Nanobody design against a helical face of a Bacillales sigma factor

A glutamine sits in the middle of the chosen face of this Bacillales sigma factor, with glutamates to either side and a hydrophobic patch further along its helix. The binder was a nanobody, numbered here sequentially along its chain rather than by an antibody scheme. All structures and outcomes were computed, not measured.

Target sequence: MNIKLGLVARAKAGDSDAFQMLIHQEKANLYKMAFVYTRNEDDALEVFQETVYKALISISTLKDDQYVTTWLTRVLINTSVQHRGSGLSFRGLV

Starting nanobody: QVQLQESGGGLVQPGGSLRLSCAASGTSIKLFLMGWYRQAPGKERELVASIILGGVTLYAESVEGRFTISRDNVKNTLYLQMNSLKPEDTAMYYCRDRVTNSWGQGTQVTVSS

Co-folded model of the target and the binder:
């Protein structure tokens, strides 16, 4: 938990290696949660990639670094809901 | 920003292997969030493998253990090594840069005896 504070600070400053390491630590839990909310492996994979994208562009807005796991989980939940009820789909993007 | 060109598709027998390449060109190429998608006839396009930054990978269950996504940052090229191919893997394969929402034109993979 506290090991993540150094990674979060670096990731917020634009260090992509730190961001990667942070996502690696959270991968199993985030993917598992994506499956819980989508009930579909294909959708869970898409939701996970979208969650990482949203986190990449917005982690600099995280106010308190110690809540990064909760924040990522919330990004994932919101992404899962949008995926089910909106056009959040990679199908037909061509 | 980023132009993507896939290659390496073809006709292969079941159990065979192919290596797909996706060459990226353009300005400020970063390739932070890349994926391989496939679309079989009559089906929707689906994500089969994703690579995040330099090393976090995720695979669809149907390809895990058989496909390996990787990239070469010197060449700005994304790869998909496909082993133990099955007829169900027949599809048009596309690479995508999620950050720029750029897609390649696709490369056909056909697995047939």
């Amino acid at each position: 938990m506290n090991i993540k504070l150094g990674l979060v600070a670096r990731a917020k400053a634009g260090d992509s290696d730190a961001f990667q390491m942070l996502i690696h630590q959270e991968k199993a839990n985030l993917y598992k949660m994506a499956f819980v909310y989508t009930r579909n492996e294909d959708d869970a994979l898409e939701v996970f990639q979208e969650t990482v994208y949203k986190a990449l562009i917005s982690i600099s807005t995280l106010k308190d670094d110690q809540y990064v796991t909760t924040w990522l989980t919330r990004v994932l939940i919101n992404t899962s809901v949008q995926h089910r009820g909106s056009g959040l789909s990679f199908r037909g993007l061509v | 920003q980023v132009q993507l060109q896939e290659s390496g598709g073809g006709l292969v027998q079941p159990g065979g292997s192919l290596r797909l390449s996706c060459a990226a060109s353009g300005t400020s190429i970063k390739l932070f969030l890349m994926g391989w998608y496939r679309q079989a006839p009559g089906k929707e396009r689906e994500l089969v493998a994703s690579i995040i930054l330099g090393g976090v990978t995720l695979y669809a269950e149907s390809v895990e253990g058989r496909f390996t996504i990787s990239r070469d940052n010197v060449k700005n090229t994304l790869y998909l090594q496909m082993n133990s191919l099955k007829p169900e893997d027949t599809a048009m394969y596309y690479c995508r840069d999620r950050v720029t929402n750029s897609w390649g034109q696709g490369t056909q993979v056909t697995v047939s005896s």

In the starting model, the binder's Tyr37 and Ser50 hydrogen-bonded to that glutamine, target Gln49. Each candidate was made from the best design so far and compared with it. Mutated residues always belong to the binder, and the residues they touch to the target.

1. The first candidate changed Val56 to Ser and Val99 to Met, where the valines had packed against target His24 and Tyr53, respectively. Predicted affinity was essentially unchanged, and the starting design was kept. Ser56 hydrogen-bonded to His24 and Met99 reached Leu56 as well as Tyr53, but binder Leu47 lost touch with target Glu46, so gains and losses may have balanced.

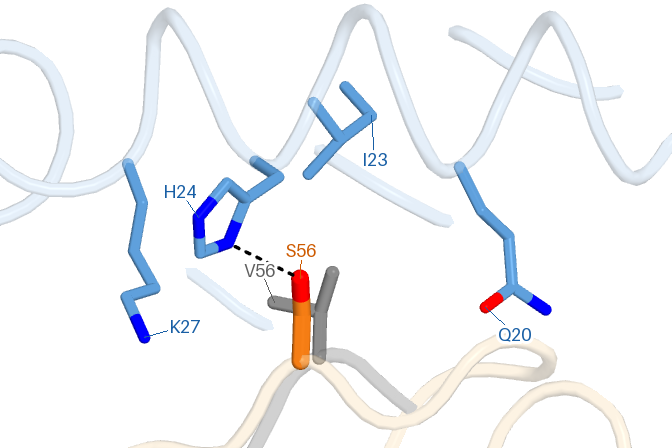
Val56 to Ser near target Gln20, Ile23, His24 and Lys27, with the old side chain gray, the new one orange and target residues blue. Each close-up shows one of several predicted models, with close polar atoms joined by dashes; the description keeps to bonds found in a majority of the models.

2. Leu58 in CDR2, which lay against target Tyr31, Leu45 and Phe48, became Ile. This mutation was expected to enhance affinity and was carried forward. Ile58 kept those partners and added Lys27, while binder Val56 and Glu61 gained contacts with target Gln20 and Glu41. Branching nearer the backbone may have improved the fit while preserving hydrophobic character.

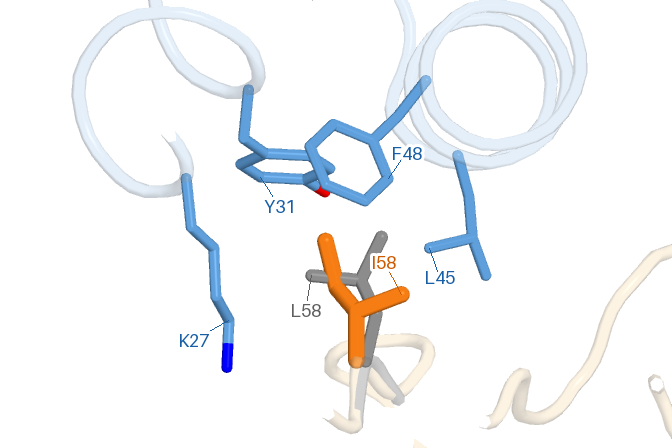
Leu58 to Ile among target Lys27, Tyr31, Leu45 and Phe48.

3. Phe32 to Leu was paired with Ile52 to Gln. The phenylalanine had touched target Ser16, Phe19 and Leu56, and the isoleucine Ile23 and Val52. The pair came out far behind in the prediction, and no reliable pose emerged. A polar amide probably suited the nonpolar surroundings of position 52 poorly, although the smaller residue at 32 could also have contributed.

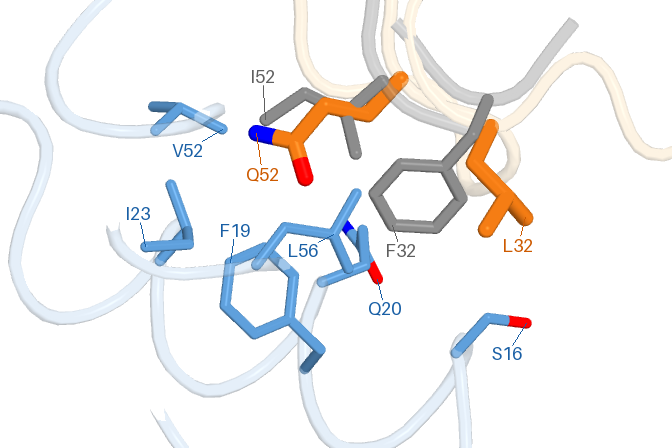
Ile52 to Gln and Phe32 to Leu near target Phe19, Ile23, Val52 and Leu56.

4. Arg98 in CDR3, which formed a salt bridge with target Glu50 and rested on Tyr53, was mutated to Ala. Predicted affinity was much lower. Alanine only grazed Gln49, and binder Leu33 and Ile58 also lost contacts. The long, positive side chain apparently helped to anchor the nanobody on this acidic stretch.

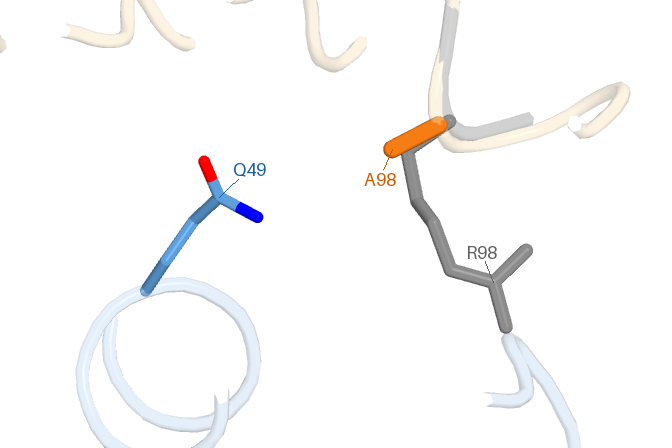
Arg98 to Ala near target Gln49, with the old binder laid onto the new pose.

5. The next candidate combined Leu33 to Trp with Leu53 to Lys. Leu33 had packed against target Gln49, Val52 and Tyr53, and Leu53 against Ser16. It came out ahead in the prediction and became the best design so far. The pose shifted, with Trp33 hydrogen-bonding to Gln49 and covering Gln49, Glu50 and Tyr53, while Lys53 scarcely reached Leu56. Binder Ile52 gained target Tyr53, and Phe32 left Leu56. An indole offers both a broad surface and a hydrogen-bond donor, which plausibly suited this partly polar patch, but its effect was not separated from the lysine's.

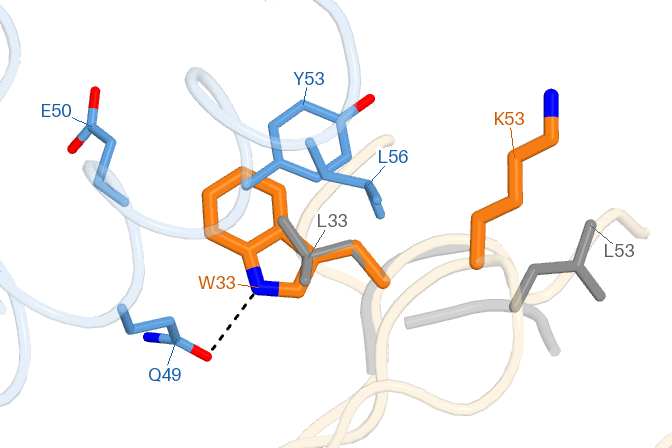
Leu33 to Trp and Leu53 to Lys near target Gln49, Glu50, Tyr53 and Leu56, with the old binder laid onto the new pose.

6. Ser50 to Tyr and Gly54 to Thr were made together. The serine had hydrogen-bonded to target Gln49, and the glycine's backbone to Ser16. These mutations were expected to reduce affinity sharply, and the complex could not be modelled with confidence. Either larger side chain may have crowded its surroundings.

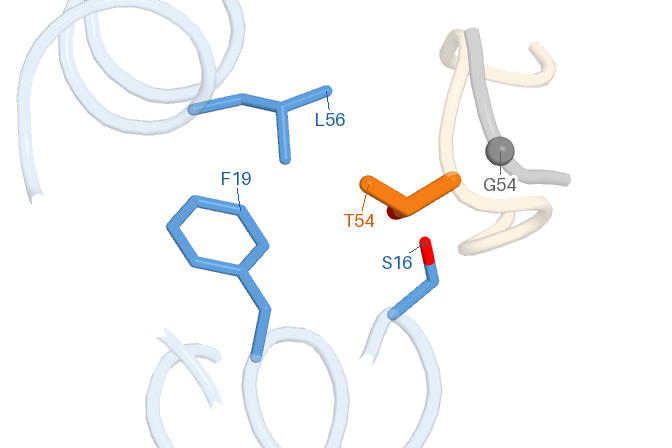
Gly54 to Thr near target Ser16, Phe19 and Leu56, with the variant laid onto the earlier pose.

7. Thr57, whose backbone hydrogen-bonded to target Gln20, became Ser, and Arg96, in marginal contact with Glu46, became Gly. Predicted affinity fell steeply, with no dependable pose. Those modest contacts do not explain the result, though glycine may have loosened the base of CDR3 and removed useful charge.

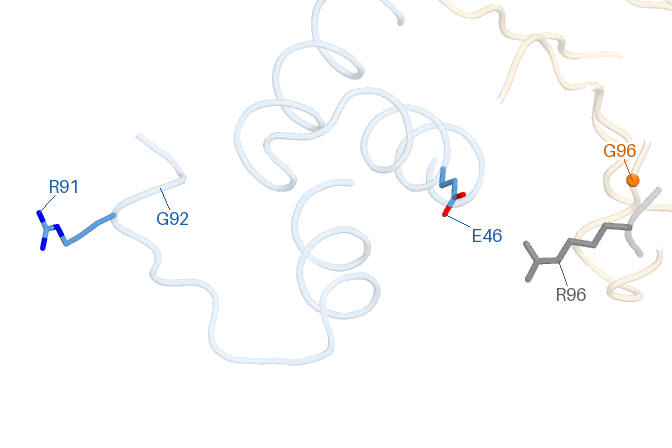
Arg96 to Gly near target Glu46, Arg91 and Gly92.

8. Tyr59 to Ala accompanied Asn101 to Trp, at positions that had only brushed target Leu45 and Leu93, respectively. The prediction placed this candidate far behind and left its pose uncertain. Neither lost contact accounts for that, and the cause may have lain within the nanobody itself.

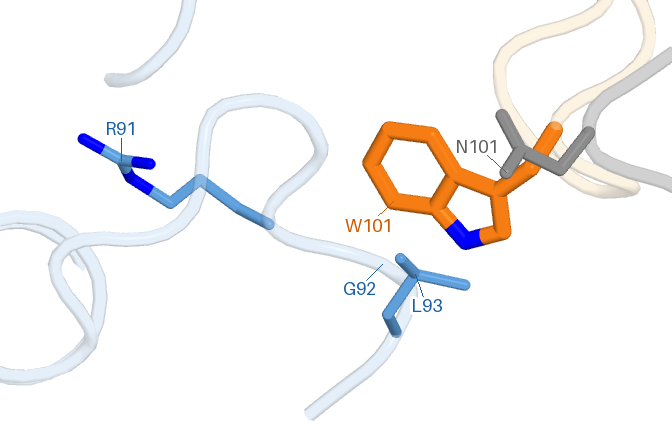
Asn101 to Trp beside target Arg91, Gly92 and Leu93.

9. Arg98, by now salt-bridged to both target Glu46 and Glu50, was changed to Val. Predicted affinity was far lower. Valine made no consistent contact with the target. Like alanine, it lacked both reach and charge, which suggests that this position needed to extend to the carboxylates.

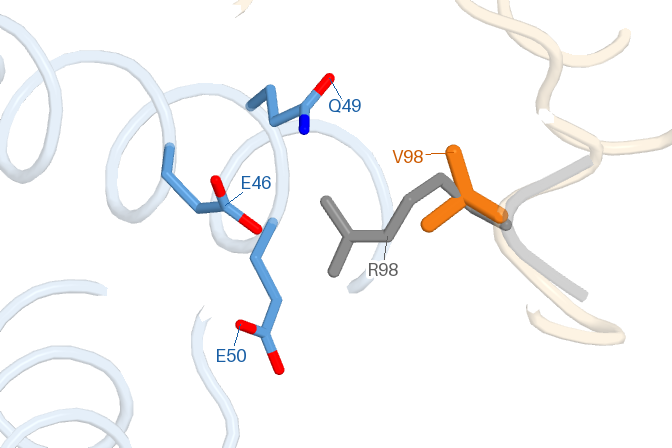
Arg98 to Val facing target Glu46, Gln49 and Glu50.

10. Ser50 to Met and Gly54 to Arg altered the residues that hydrogen-bonded to target Gln49 and Ser16. The combination was expected to reduce affinity greatly. Arg54 kept the backbone bond and Met50 packed on Gln49 and Val52, but the pose moved. Binder Trp33 and Tyr37 lost hydrogen bonds to Gln49 and Glu46, and binder Glu44 approached the like-charged target Asp42. Added bulk seems to have disrupted the central polar network.

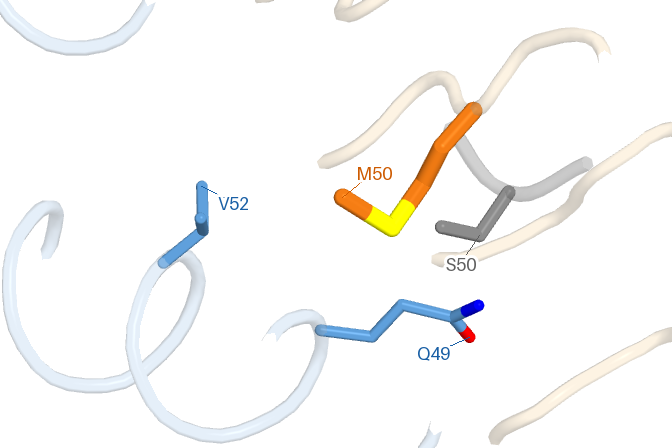
Ser50 to Met against target Gln49 and Val52.

11. Gly54, with its backbone bond to target Ser16, was mutated to Tyr alone. The candidate came out far behind in the prediction. The bond survived and the ring added packing on Leu56, so the contacts offer no explanation. The CDR2 turn may have depended on backbone angles that glycine adopts most easily.

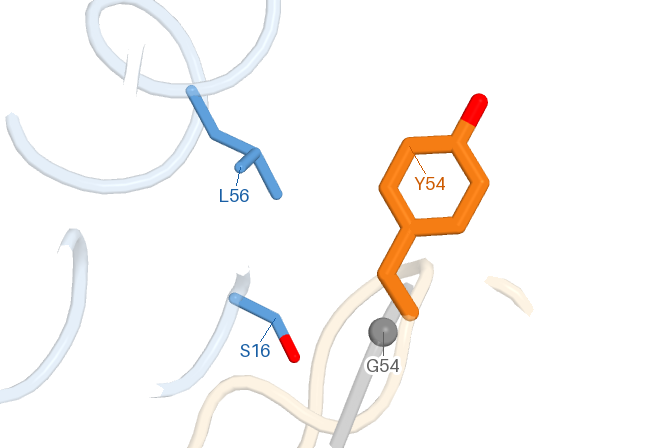
Gly54 to Tyr near target Ser16 and Leu56.

12. Tyr59 to Trp and Arg96 to Lys replaced residues that lightly touched target Leu45 and Glu46. Predicted affinity was much lower, and no trustworthy pose was found. Aromatic character and positive charge were both preserved, so exact shape may have mattered at one or both positions.

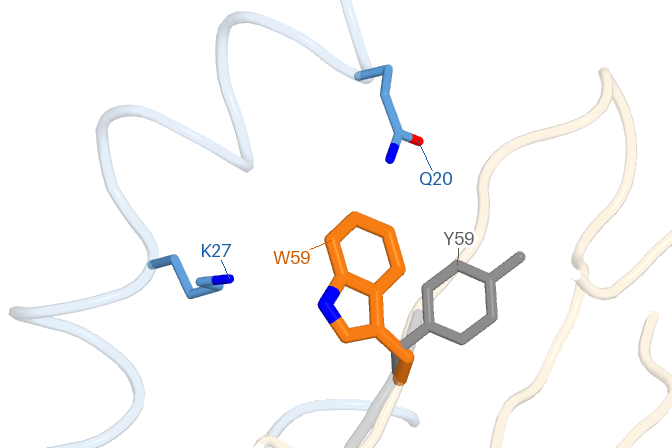
Tyr59 to Trp near target Gln20 and Lys27.

13. Thr57 to Leu was joined by Ile58 to Asn. The threonine's backbone had bonded to target Gln20, while the isoleucine packed on Phe48, Gln49 and Val52. The pair fell far behind in the prediction, without a credible pose. Asparagine was probably a poor partner for that largely hydrophobic surface, though Leu57 may share the responsibility.

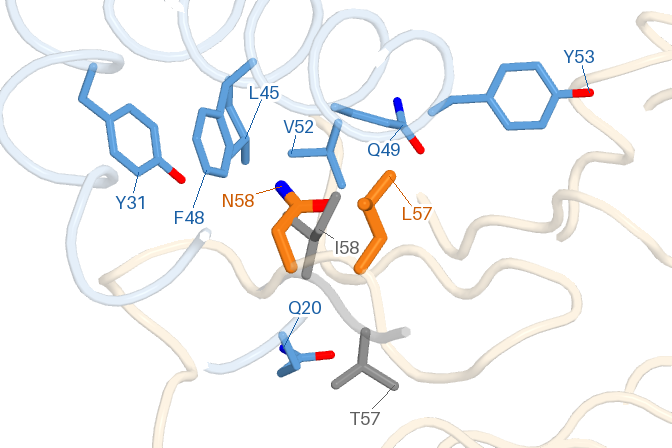
Ile58 to Asn and Thr57 to Leu near target Gln20, Phe48, Gln49 and Val52, with the variant laid onto the earlier pose.

14. Ser50, the hydrogen-bond partner of target Gln49, was changed to Arg. This was expected to reduce affinity severely, and the model gave no reliable placement. Despite the glutamates nearby, there was probably too little room for arginine, a reading consistent with the tyrosine and methionine candidates.

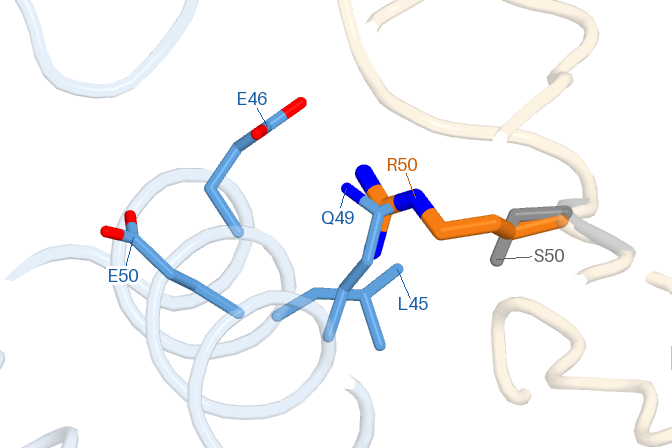
Ser50 to Arg near target Leu45, Glu46, Gln49 and Glu50, with the variant laid onto the earlier pose.

15. Gly55 to Asn was combined with Val99 to Leu. The glycine had hardly touched target Gln20, and the valine no longer held any stable contact. Predicted affinity was higher, and both mutations were carried forward. Asn55 remained at the margin, whereas Leu99 packed on Tyr53. The longer side chain may have recovered a contact that valine had lost, although it was not tested alone.

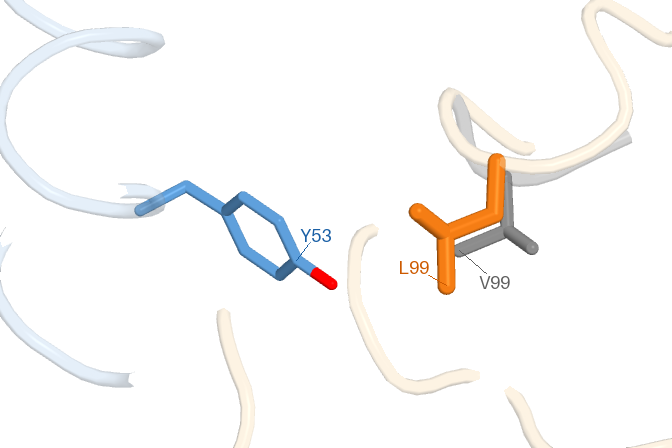
Val99 to Leu beside target Tyr53.

16. Phe32, which now had no persistent target contact, became Asp, and Ile52, packed against Val52, Tyr53 and Leu56, became Leu. The candidate came out ahead in the prediction and took over as the best design so far. Leu52 kept the same partners and Asp32 only skimmed Tyr53, so the contacts explain little. Leucine may have fitted more snugly, or replacing an idle hydrophobic ring may have helped.

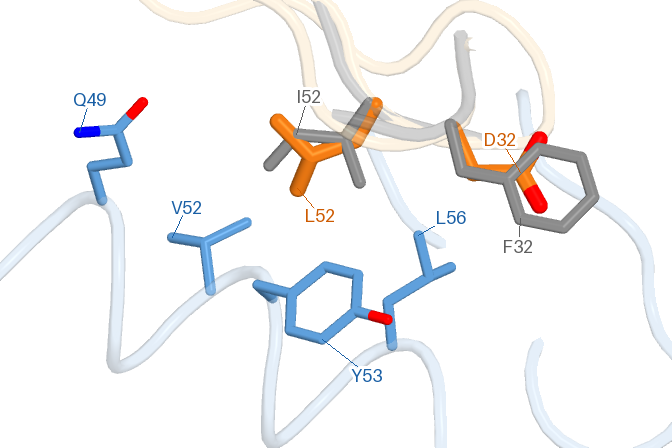
Ile52 to Leu and Phe32 to Asp near target Gln49, Val52, Tyr53 and Leu56.

17. Trp33 to Leu was paired with Ile58 to Phe. The tryptophan had bonded to target Gln49 and covered Glu50 and Tyr53, and the isoleucine had touched Phe48, Gln49 and Val52. Predicted affinity was far lower. Phe58 retained those partners, but Leu33 held only Tyr53, and binder Tyr37 and Leu47 also lost contacts with Gln49. Weakened engagement of the glutamine was a likely cause.

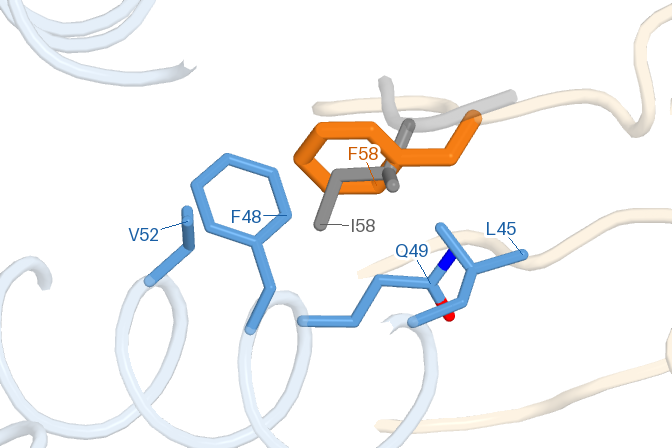
Ile58 to Phe against target Leu45, Phe48, Gln49 and Val52.

18. Trp33 to Leu, at the same Gln49, Glu50 and Tyr53 patch, was combined with Gly54 to Ala, where the glycine now just grazed target Ser16. The mutations were expected to reduce affinity, though less drastically than the preceding pair. Ala54 still grazed Ser16, and Leu33 packed on Gln49 and Tyr53 without a hydrogen bond. Binder Tyr37 again lost its bond to Gln49, and binder Glu44 lost a salt bridge to target Arg91. Both Leu33 candidates thus pointed to a role for the indole, without isolating it.

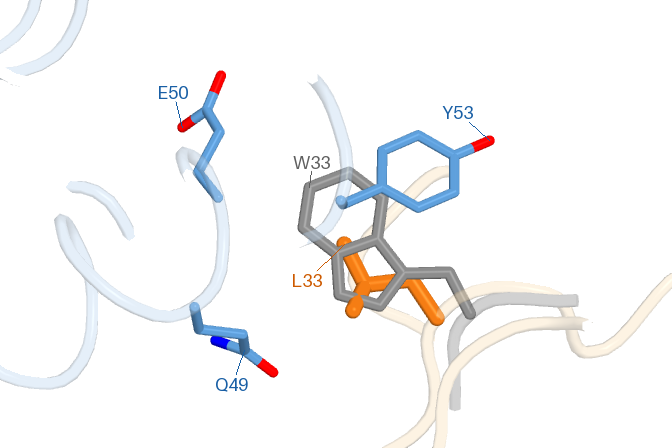
Trp33 to Leu near target Gln49, Glu50 and Tyr53.

Candidate 16 was the best design overall, with a confidently modelled interface and much higher predicted affinity than the start. It carried Phe32 to Asp, Leu33 to Trp, Ile52 to Leu, Leu53 to Lys, Gly55 to Asn, Leu58 to Ile and Val99 to Leu.

Final nanobody: QVQLQESGGGLVQPGGSLRLSCAASGTSIKLDWMGWYRQAPGKERELVASILKGNVTIYAESVEGRFTISRDNVKNTLYLQMNSLKPEDTAMYYCRDRLTNSWGQGTQVTVSS

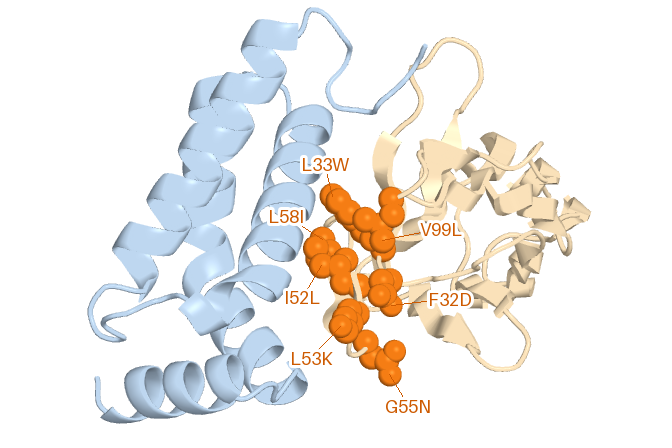
The final complex, with the target pale blue, the binder pale orange and side chains that differ from the start as orange spheres.

For this target, the predictions favored a binder that surrounded Gln49 with hydrogen-bond partners, namely Trp33, Tyr37 and a small Ser50. The target's Glu46 and Glu50 called for long, positive side chains, above all binder Arg98, with Arg96 alongside. Its Phe48, Val52, Tyr53 and Leu56 were best covered by aliphatic residues at binder positions 52, 58 and 99. At the edges, binder Glu44 and Glu64 paired with target Arg91 and Lys27. The predictions argued against shortening Arg98 or enlarging Ser50 or Gly54. On the less direct evidence of paired mutations, they also disfavored polar residues at 52 and 58, giving up Trp33, and disturbing Thr57, Tyr59 or Arg96.